Target, a DUF4440 domain-containing protein from a Candidatus Melainabacteria bacterium: MDTTTVQYEIQVLEDKLVEAELRPDPNFFQTYLDDNAIMVNEGNAAMMKDKVVAAHQPGAGPKFTRVEMFDMQIIDHGTAAVVVCNGEYEMPGKTHKLKFTRTWVKKPEGWRIVSGTVA

Starting binder, a 124-residue nanobody (VHH): QVQLQESGGGLVQAGGSLRLSCAASGRTSSIYAVGWFRQAPGKEREFVATVWLKIDYTVYADFVKGRFTLSRDNAKNMVYLQMNSLKPEDTAVYYCGAALFQWLSVTEGFMDYWGQGTQVTVSS

Modelled complex:
């Protein structure tokens, strides 16, 4: 199937997200997370927008030397899109592998992440 | 639903050693990271060391400079902080914290549960 406009737009945003993970850039998350966004992982833990933004301040975590997302699927639902991917975060002496989902919703101001999972 | 209890604090002379323990109970399988933080009077709580349990990765604050070592006993749900070459500047209440969310953060705001703290006093 051909790439839809939604898939193209979300891919552009997902590429920016990878950059924001690496630098890190809290401003990307301040802009593109919905104010009511929720991130959930295994074991019931949940994290709201303010903690996500804070976790991306310089110095808030280990120094990453490489961040990649791969095996990405972008499922077009019109005014929403679901992303599923694998992630790889490299830091001194360790490569950390994660699996993500993210749900984007098109709002009047543009696309916003409303939820996601980390595994 | 996680409880944390620190122990092992006390009074020690400069150059001495102490071993702090953090015992976790409750839904301990939900814990993704355990971190040590400290707070001296009149100062903000500051990061000391964190281990992310599933990936077995540990990060230390720069001021540690090899003097402290974080270790753990997963079967007992214990995390330890071995503190060597102690200085008067290390005097503080030491807290352990537990984070449930799978993310790599060393900030105190990321911790979901805290112990009550244990006092470490280093005399000159």
């Amino acid at each position: 199937m051909d790439t839809t406009t939604v898939q193209y737009e979300i891919q552009v945003l997902e590429d920016k997200l990878v950059e924001a993970e690496l630098r890190p850039d809290p401003n990307f998350f301040q802009t593109y997370l919905d104010d009511n966004a929720i991130m959930v992982n295994e074991g019931n833990a949940a994290m709201m927008k303010d903690k996500v933004v804070a976790a991306h301040q310089p110095g808030a975590g280990p120094k990453f030397t490489r961040v990649e997302m791969f095996d990405m699927q972008i499922i077009d639902h019109g005014t929403a899109a679901v992303v599923v991917c694998n992630g790889e975060y490299e830091m001194p002496g360790k490569t950390h592998k994660l699996k993500f989902t993210r749900t984007w919703v098109k709002k009047p101001e543009g696309w916003r992440i409303v939820s996601g999972t980390v595994a | 639903q996680v409880q944390l209890q620190e122990s092992g604090g006390g009074l020690v002379q400069a150059g001495g050693s102490l071993r702090l323990s953090c015992a976790a109970s409750g839904r301990t399988s939900s814990i993704y990271a355990v971190g040590w933080f400290r707070q001296a009077p009149g100062k903000e709580r500051e990061f000391v060391a964190t281990v992310w349990l599933k990936i077995d990765y540990t990060v230390y604050a720069d001021f540690v400079k090899g003097r402290f070592t974080l270790s753990r006993d997963n079967a007992k749900n214990m995390v330890y902080l071995q503190m060597n070459s102690l200085k008067p500047e290390d005097t503080a209440v030491y807290y352990c914290g537990a984070a449930l969310f799978q993310w790599l953060s060393v900030t105190e705001g990321f911790m979901d549960y805290w112990g009550q703290g244990t006092q470490v006093t280093v005399s000159s």

Residues are numbered sequentially along each chain, without an antibody numbering scheme. All structures and effects on binding came from prediction, so they are presumably reasonable estimates, but none was measured.

The site included a target strand and turn from M39 to A46, a helix and loop from K51 to F64, and the strand residues Y89, M91, H96, L98, F100 and V118. Much of this surface was nonpolar. The binder met it mainly through CDR3 and CDR2, and its starting sequence was the first running best.

## Trial 1: positions 57, 103 and 106

The predicted effect of Y57->F, W103->I and V106->I on binding was a large loss. In CDR3, W103 had rested against target E21, H56, Y89, L98 and F100, while V106 shared a backbone hydrogen bond with target A60. In CDR2, Y57 had hydrogen-bonded to the backbone of target P92. The variant could not be placed reliably on the target. Isoleucine is much smaller than tryptophan and phenylalanine lacks tyrosine's hydroxyl, but the effects could not be separated.

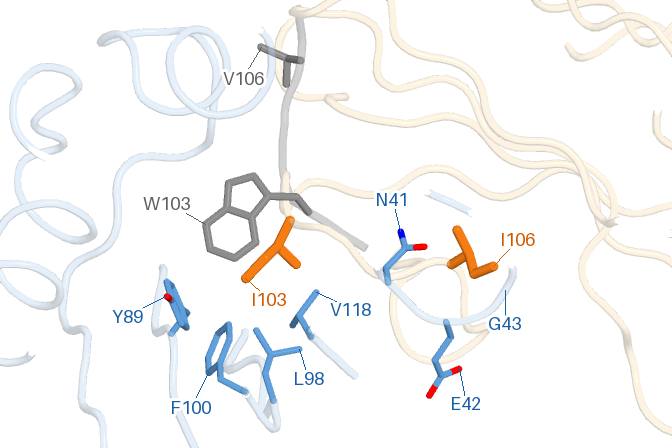
W103->I and V106->I near target Y89, L98, F100 and V118, with old side chains gray, new ones orange and target residues blue. Dashes in these pictures mark polar contacts in a single prediction; the text goes by what most predictions agree on, which may be fewer bonds.

## Trial 2: position 59

Predicted affinity after V59->M turned out higher. This CDR2 valine had touched target P62, and methionine reached G61 as well. Its longer, flexible side chain may have covered the loop more fully, although the salt bridge from binder D112 to target K51 disappeared. M59 was carried forward in the new running best.

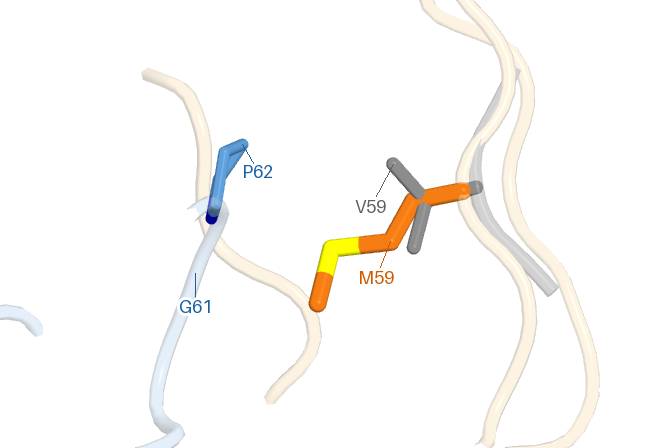
V59->M beside target G61 and P62.

## Trial 3: positions 57, 103 and 105

Relative to the running best, Y57->D, W103->L and S105->Q greatly weakened predicted binding. Y57 had lain against target P62, M91 and K94, W103 had occupied its largely hydrophobic pocket, and S105 had hydrogen-bonded to the backbone of target A60. No dependable complex emerged. Removing two aromatic rings plausibly cost packing, though the longer glutamine could also have interfered.

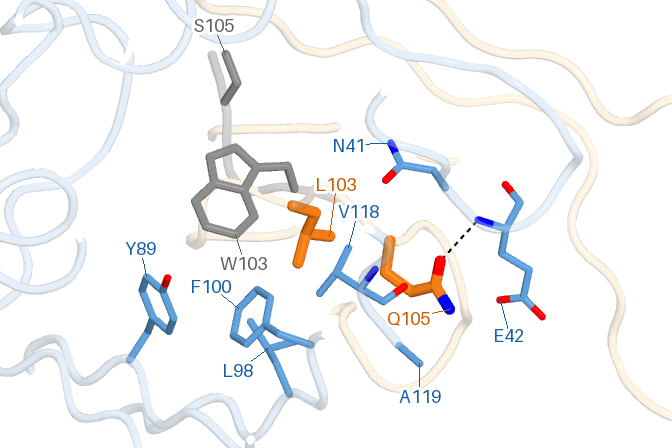
W103->L and S105->Q with target N41, Y89, L98, F100 and V118.

## Trial 4: position 101

When F101->I was made, predicted binding went down sharply. This CDR3 phenylalanine had spread across target M39, V40, N41, A45, A46, M47 and V118, whereas the variant found no convincing position. Since isoleucine is also hydrophobic, the result suggested that the ring's size and flat shape mattered.

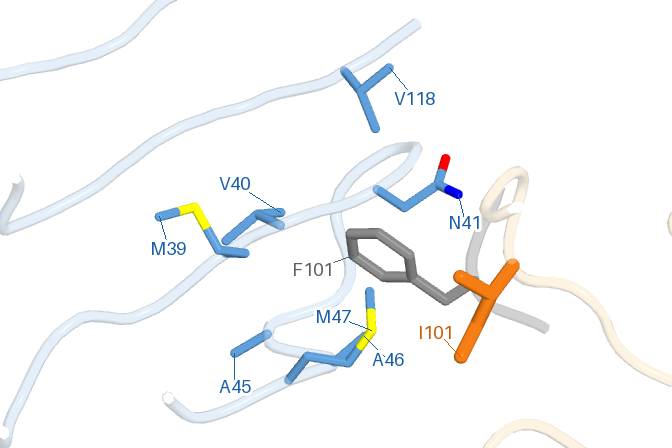
F101->I beside target M39, V40, N41, A45 and A46.

## Trial 5: positions 57, 59 and 101

Together, Y57->L, M59->Y and F101->M were strongly unfavorable for predicted binding. The binder shifted on the target. L57 met target F64 and H96 instead of P62, M91 and K94, and Y59 exchanged G61 for M91. M101 kept part of the phenylalanine's patch and reached target N44, but lost V40, M47 and V118. Binder I55 also lost its hold on target K94 and H96. The new side chains seemed unable, as a group, to maintain the earlier fit.

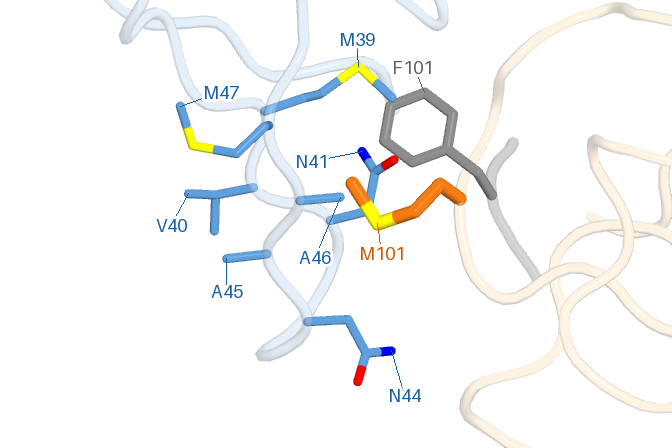
F101->M against target M39, N41, N44, A45 and A46.

## Trial 6: positions 55, 57 and 107

The prediction for I55->L, Y57->F and T107->R was a large loss of binding. Both CDR2 residues kept their partners, and R107 in CDR3 added target A54 to the threonine's contact with A60. Elsewhere, binder K54 lost its salt bridge to target E42, and binder F101 and W103 lost target A46 and E21, respectively, although other contacts formed. These changes did not clearly explain so large a drop.

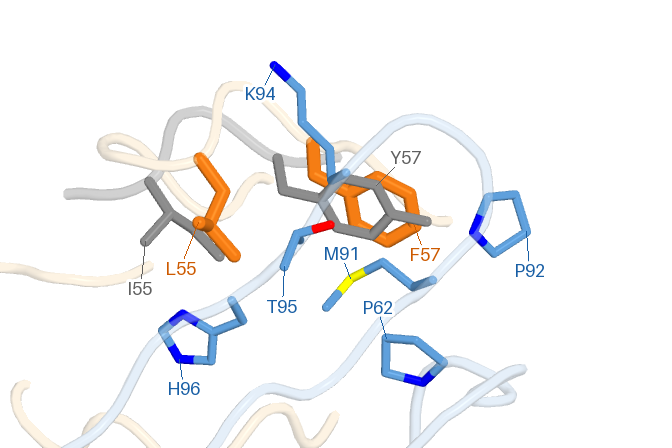
Y57->F and I55->L near target P62, M91, K94 and H96.

## Trial 7: position 101

Modelled affinity following F101->E came out far lower. The ring's broad contact around target M39 and A46 gave way to a complex too uncertain to interpret. Glutamate removed the aromatic surface and introduced a charge, which would probably be costly to bury against this uncharged patch.

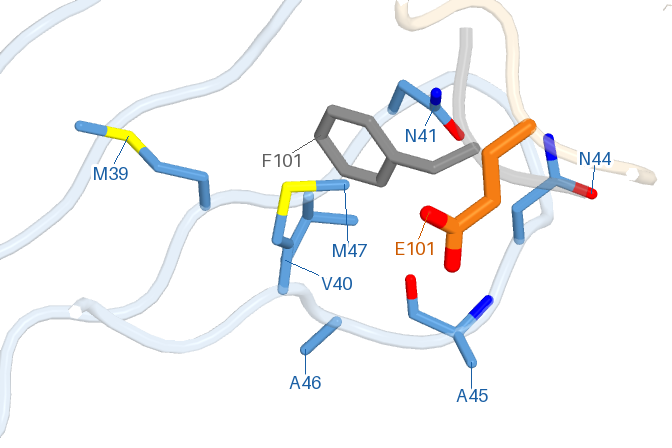
F101->E near target M39, V40, N41, A45 and A46.

## Trial 8: positions 102, 104 and 110

Compared with the running best, Q102->F, L104->F and F110->W improved predicted binding. All lay in CDR3. Q102 had touched target N41, whereas F102 reached the hydrophobic L98 and V118. F104 retained the leucine's partners, target P62, F64, M91 and H96. F110 had touched only target M47, but W110 extended across M39, M48, K51, V52 and A55.

The larger rings probably buried more nonpolar surface, outweighing losses such as the salt bridge from binder K54 to target E42. No single substitution could be credited, and all three entered the running best.

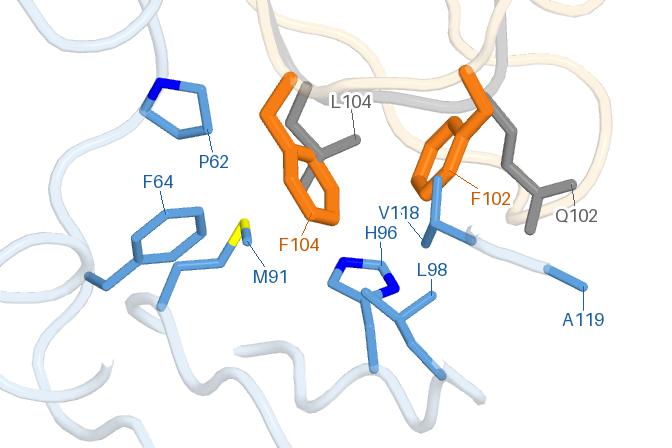
L104->F and Q102->F among target P62, F64, M91, H96, L98 and V118.

## Trial 9: position 59

With M59->V, predicted binding stayed about where it was. The restored valine lost target G61 and only grazed P62, while binder W103 gained contact with target F64. Methionine's earlier advantage apparently mattered less alongside the remodelled CDR3. The running best kept M59.

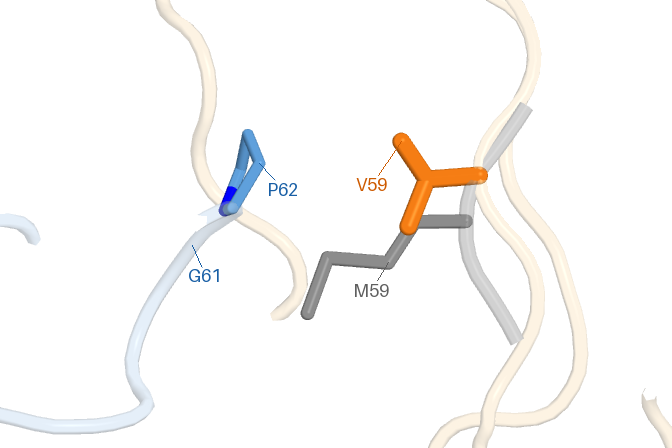
M59->V beside target G61 and P62.

## Trial 10: positions 56, 101 and 107

The combination of D56->L, F101->Y and T107->N was predicted to be unfavorable for binding. D56 in CDR2 had no steady partner, and leucine merely brushed target K94. Y101 formed hydrogen bonds to the backbone of target A45 and A46 but lost M39 and V40. N107 stayed against target A60 and hydrogen-bonded to the backbone of A54. New hydrogen bonds must replace bonds to water, so these may not have repaid the lost packing.

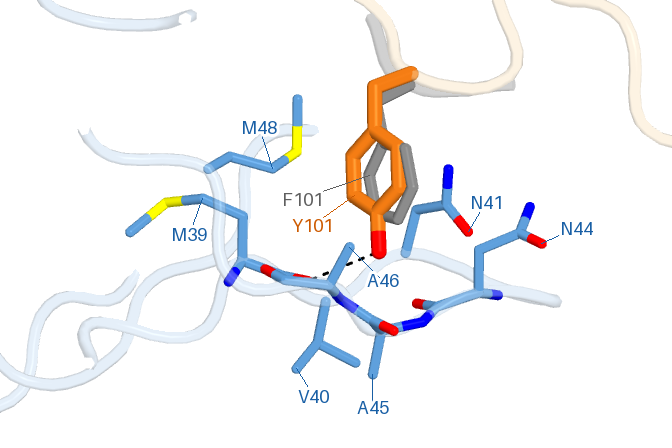
F101->Y with target M39, V40, A45 and A46.

## Trial 11: position 112

The computed result of D112->G was a loss of binding. In the running best, this CDR3 aspartate again formed a salt bridge with target K51, whereas glycine made no steady contact. Other contacts rearranged, with binder F101 exchanging target N44 and M48 for M47. The missing charge pair, a more flexible loop, or both could have been responsible.

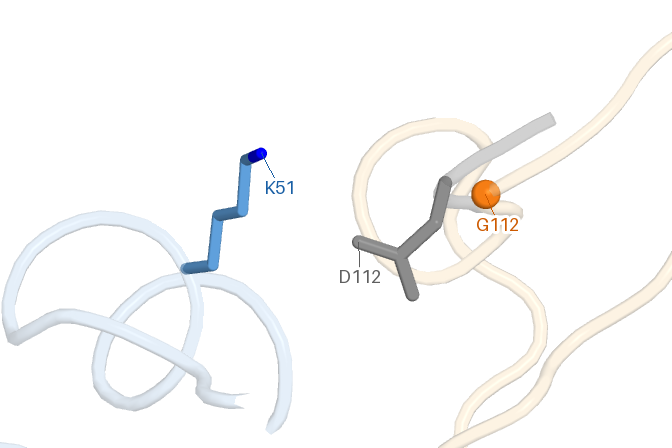
D112->G opposite target K51.

## Trial 12: position 27

Expected affinity after R27->Y was essentially unchanged. This CDR1 arginine had only skimmed target G43 and N44, and tyrosine found no steady partner. The position appeared too peripheral to contribute much, and R27 was retained.

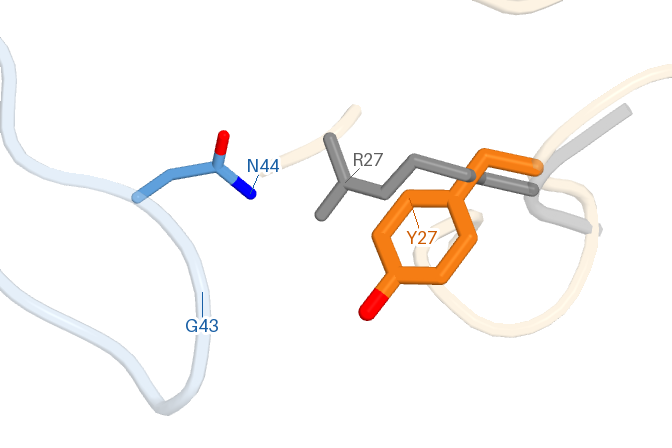
R27->Y near target G43 and N44.

## Trial 13: positions 101, 103 and 110

Against the running best, F101->Y, W103->F and W110->Y weakened predicted binding severely. Y101 touched only target M47, abandoning the phenylalanine's broad patch. F103 lay against target M47, V52 and A55, away from the tryptophan's pocket, and Y110 kept no steady contact. Every replacement was aromatic, so aromatic character alone seemed insufficient to seat CDR3.

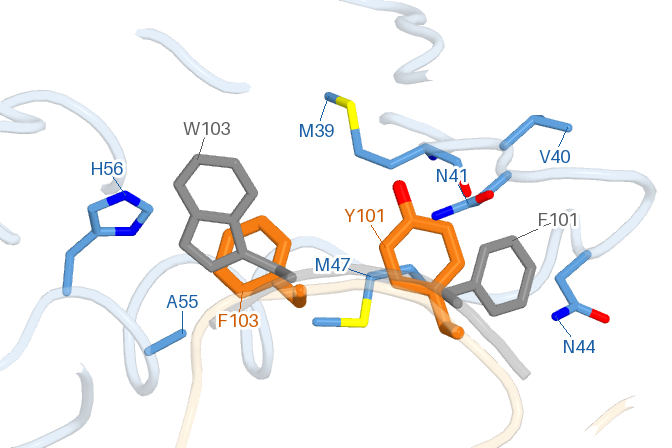
F101->Y and W103->F with target M39, N41, M47, A55 and H56.

## Trial 14: positions 52, 105 and 107

On making W52->F, S105->F and T107->I, predicted binding fell steeply. W52 in CDR2 had only grazed target P62, and F52 had no steady contact. S105 had by now settled against target A55, but F105 made only glancing contact with A55 and A60. I107, like threonine, touched target A60. Binder L100 lost its backbone hydrogen bond to target N41, hinting that the combination had disturbed CDR3.

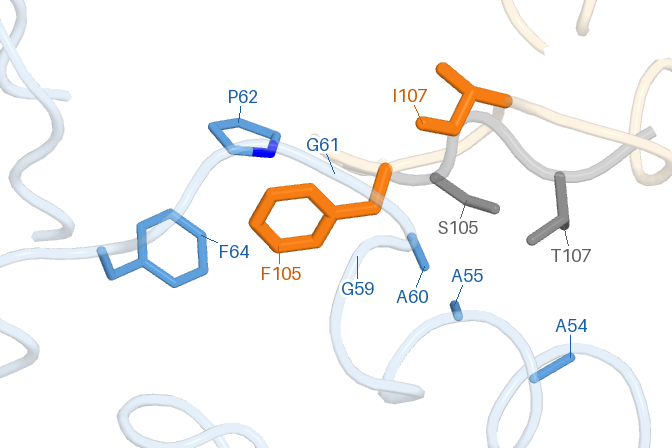
S105->F and T107->I near target A54, A55, A60 and G61.

## Trial 15: position 105

S105->Y was strongly unfavorable for modelled binding. Tyrosine added target A54 and A60 to the serine's contact with A55, but binder W103 lost target H56 and binder W110 lost target V52. The bulky ring probably gained its contacts by displacing its neighbors. Crowding would also fit the earlier trials containing glutamine or phenylalanine here.

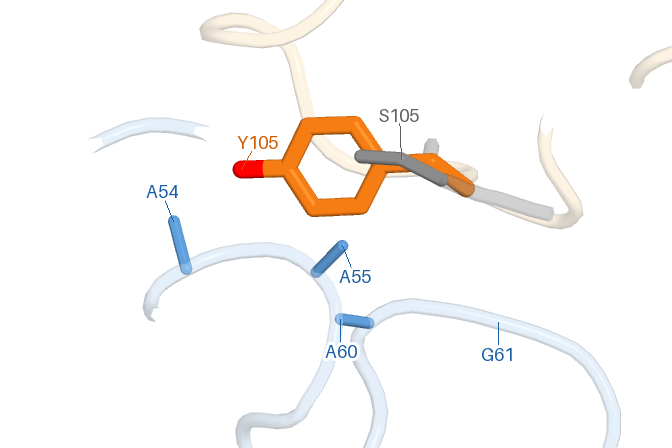
S105->Y beside target A54, A55, A60 and G61.

## The final design

The best design overall came from trial 8 and carried V59->M, Q102->F, L104->F and F110->W. Its interface was modelled with confidence, and its predicted binding was far better than that of the starting binder.

Final sequence: QVQLQESGGGLVQAGGSLRLSCAASGRTSSIYAVGWFRQAPGKEREFVATVWLKIDYTMYADFVKGRFTLSRDNAKNMVYLQMNSLKPEDTAVYYCGAALFFWFSVTEGWMDYWGQGTQVTVSS

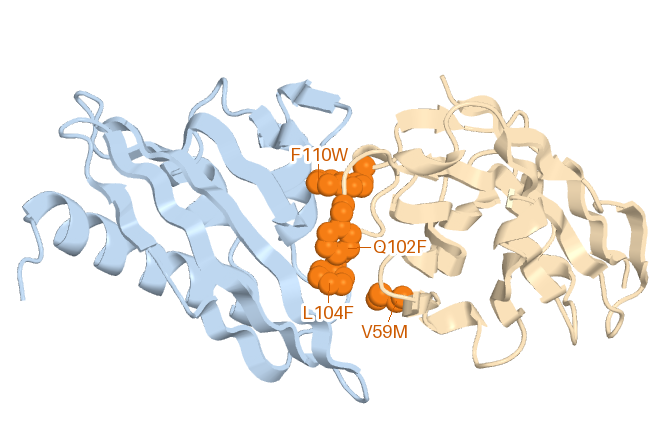
The whole final complex, with the target pale blue, the binder pale orange and side chains that differ from the start as orange spheres.

The predictions favored a CDR3 rich in well-fitted aromatic side chains. Binder F101 covered the target strands around M39 and A46, and replacing it with isoleucine or glutamate alone was very costly. Binder W103 sat among target E21, H56, Y89, L98 and F100, and every variant lacking it fared far worse, though each carried other substitutions. F102, F104 and W110 were favored as a set, covering target L98 and V118, the patch around F64 and M91, and the K51 to A55 helix, respectively.

Around this core, the predictions favored a small serine at binder position 105 and an aspartate at 112 facing target K51. In CDR2, Y57 remained against target M91, K94 and H96, although its role was never tested alone. Position 59 accepted methionine or valine in the final setting, and position 27 accepted arginine or tyrosine. The changes to avoid, by these predictions, were shrinking the central rings, placing a negative charge at 101, adding bulk at 105 and replacing D112 with glycine.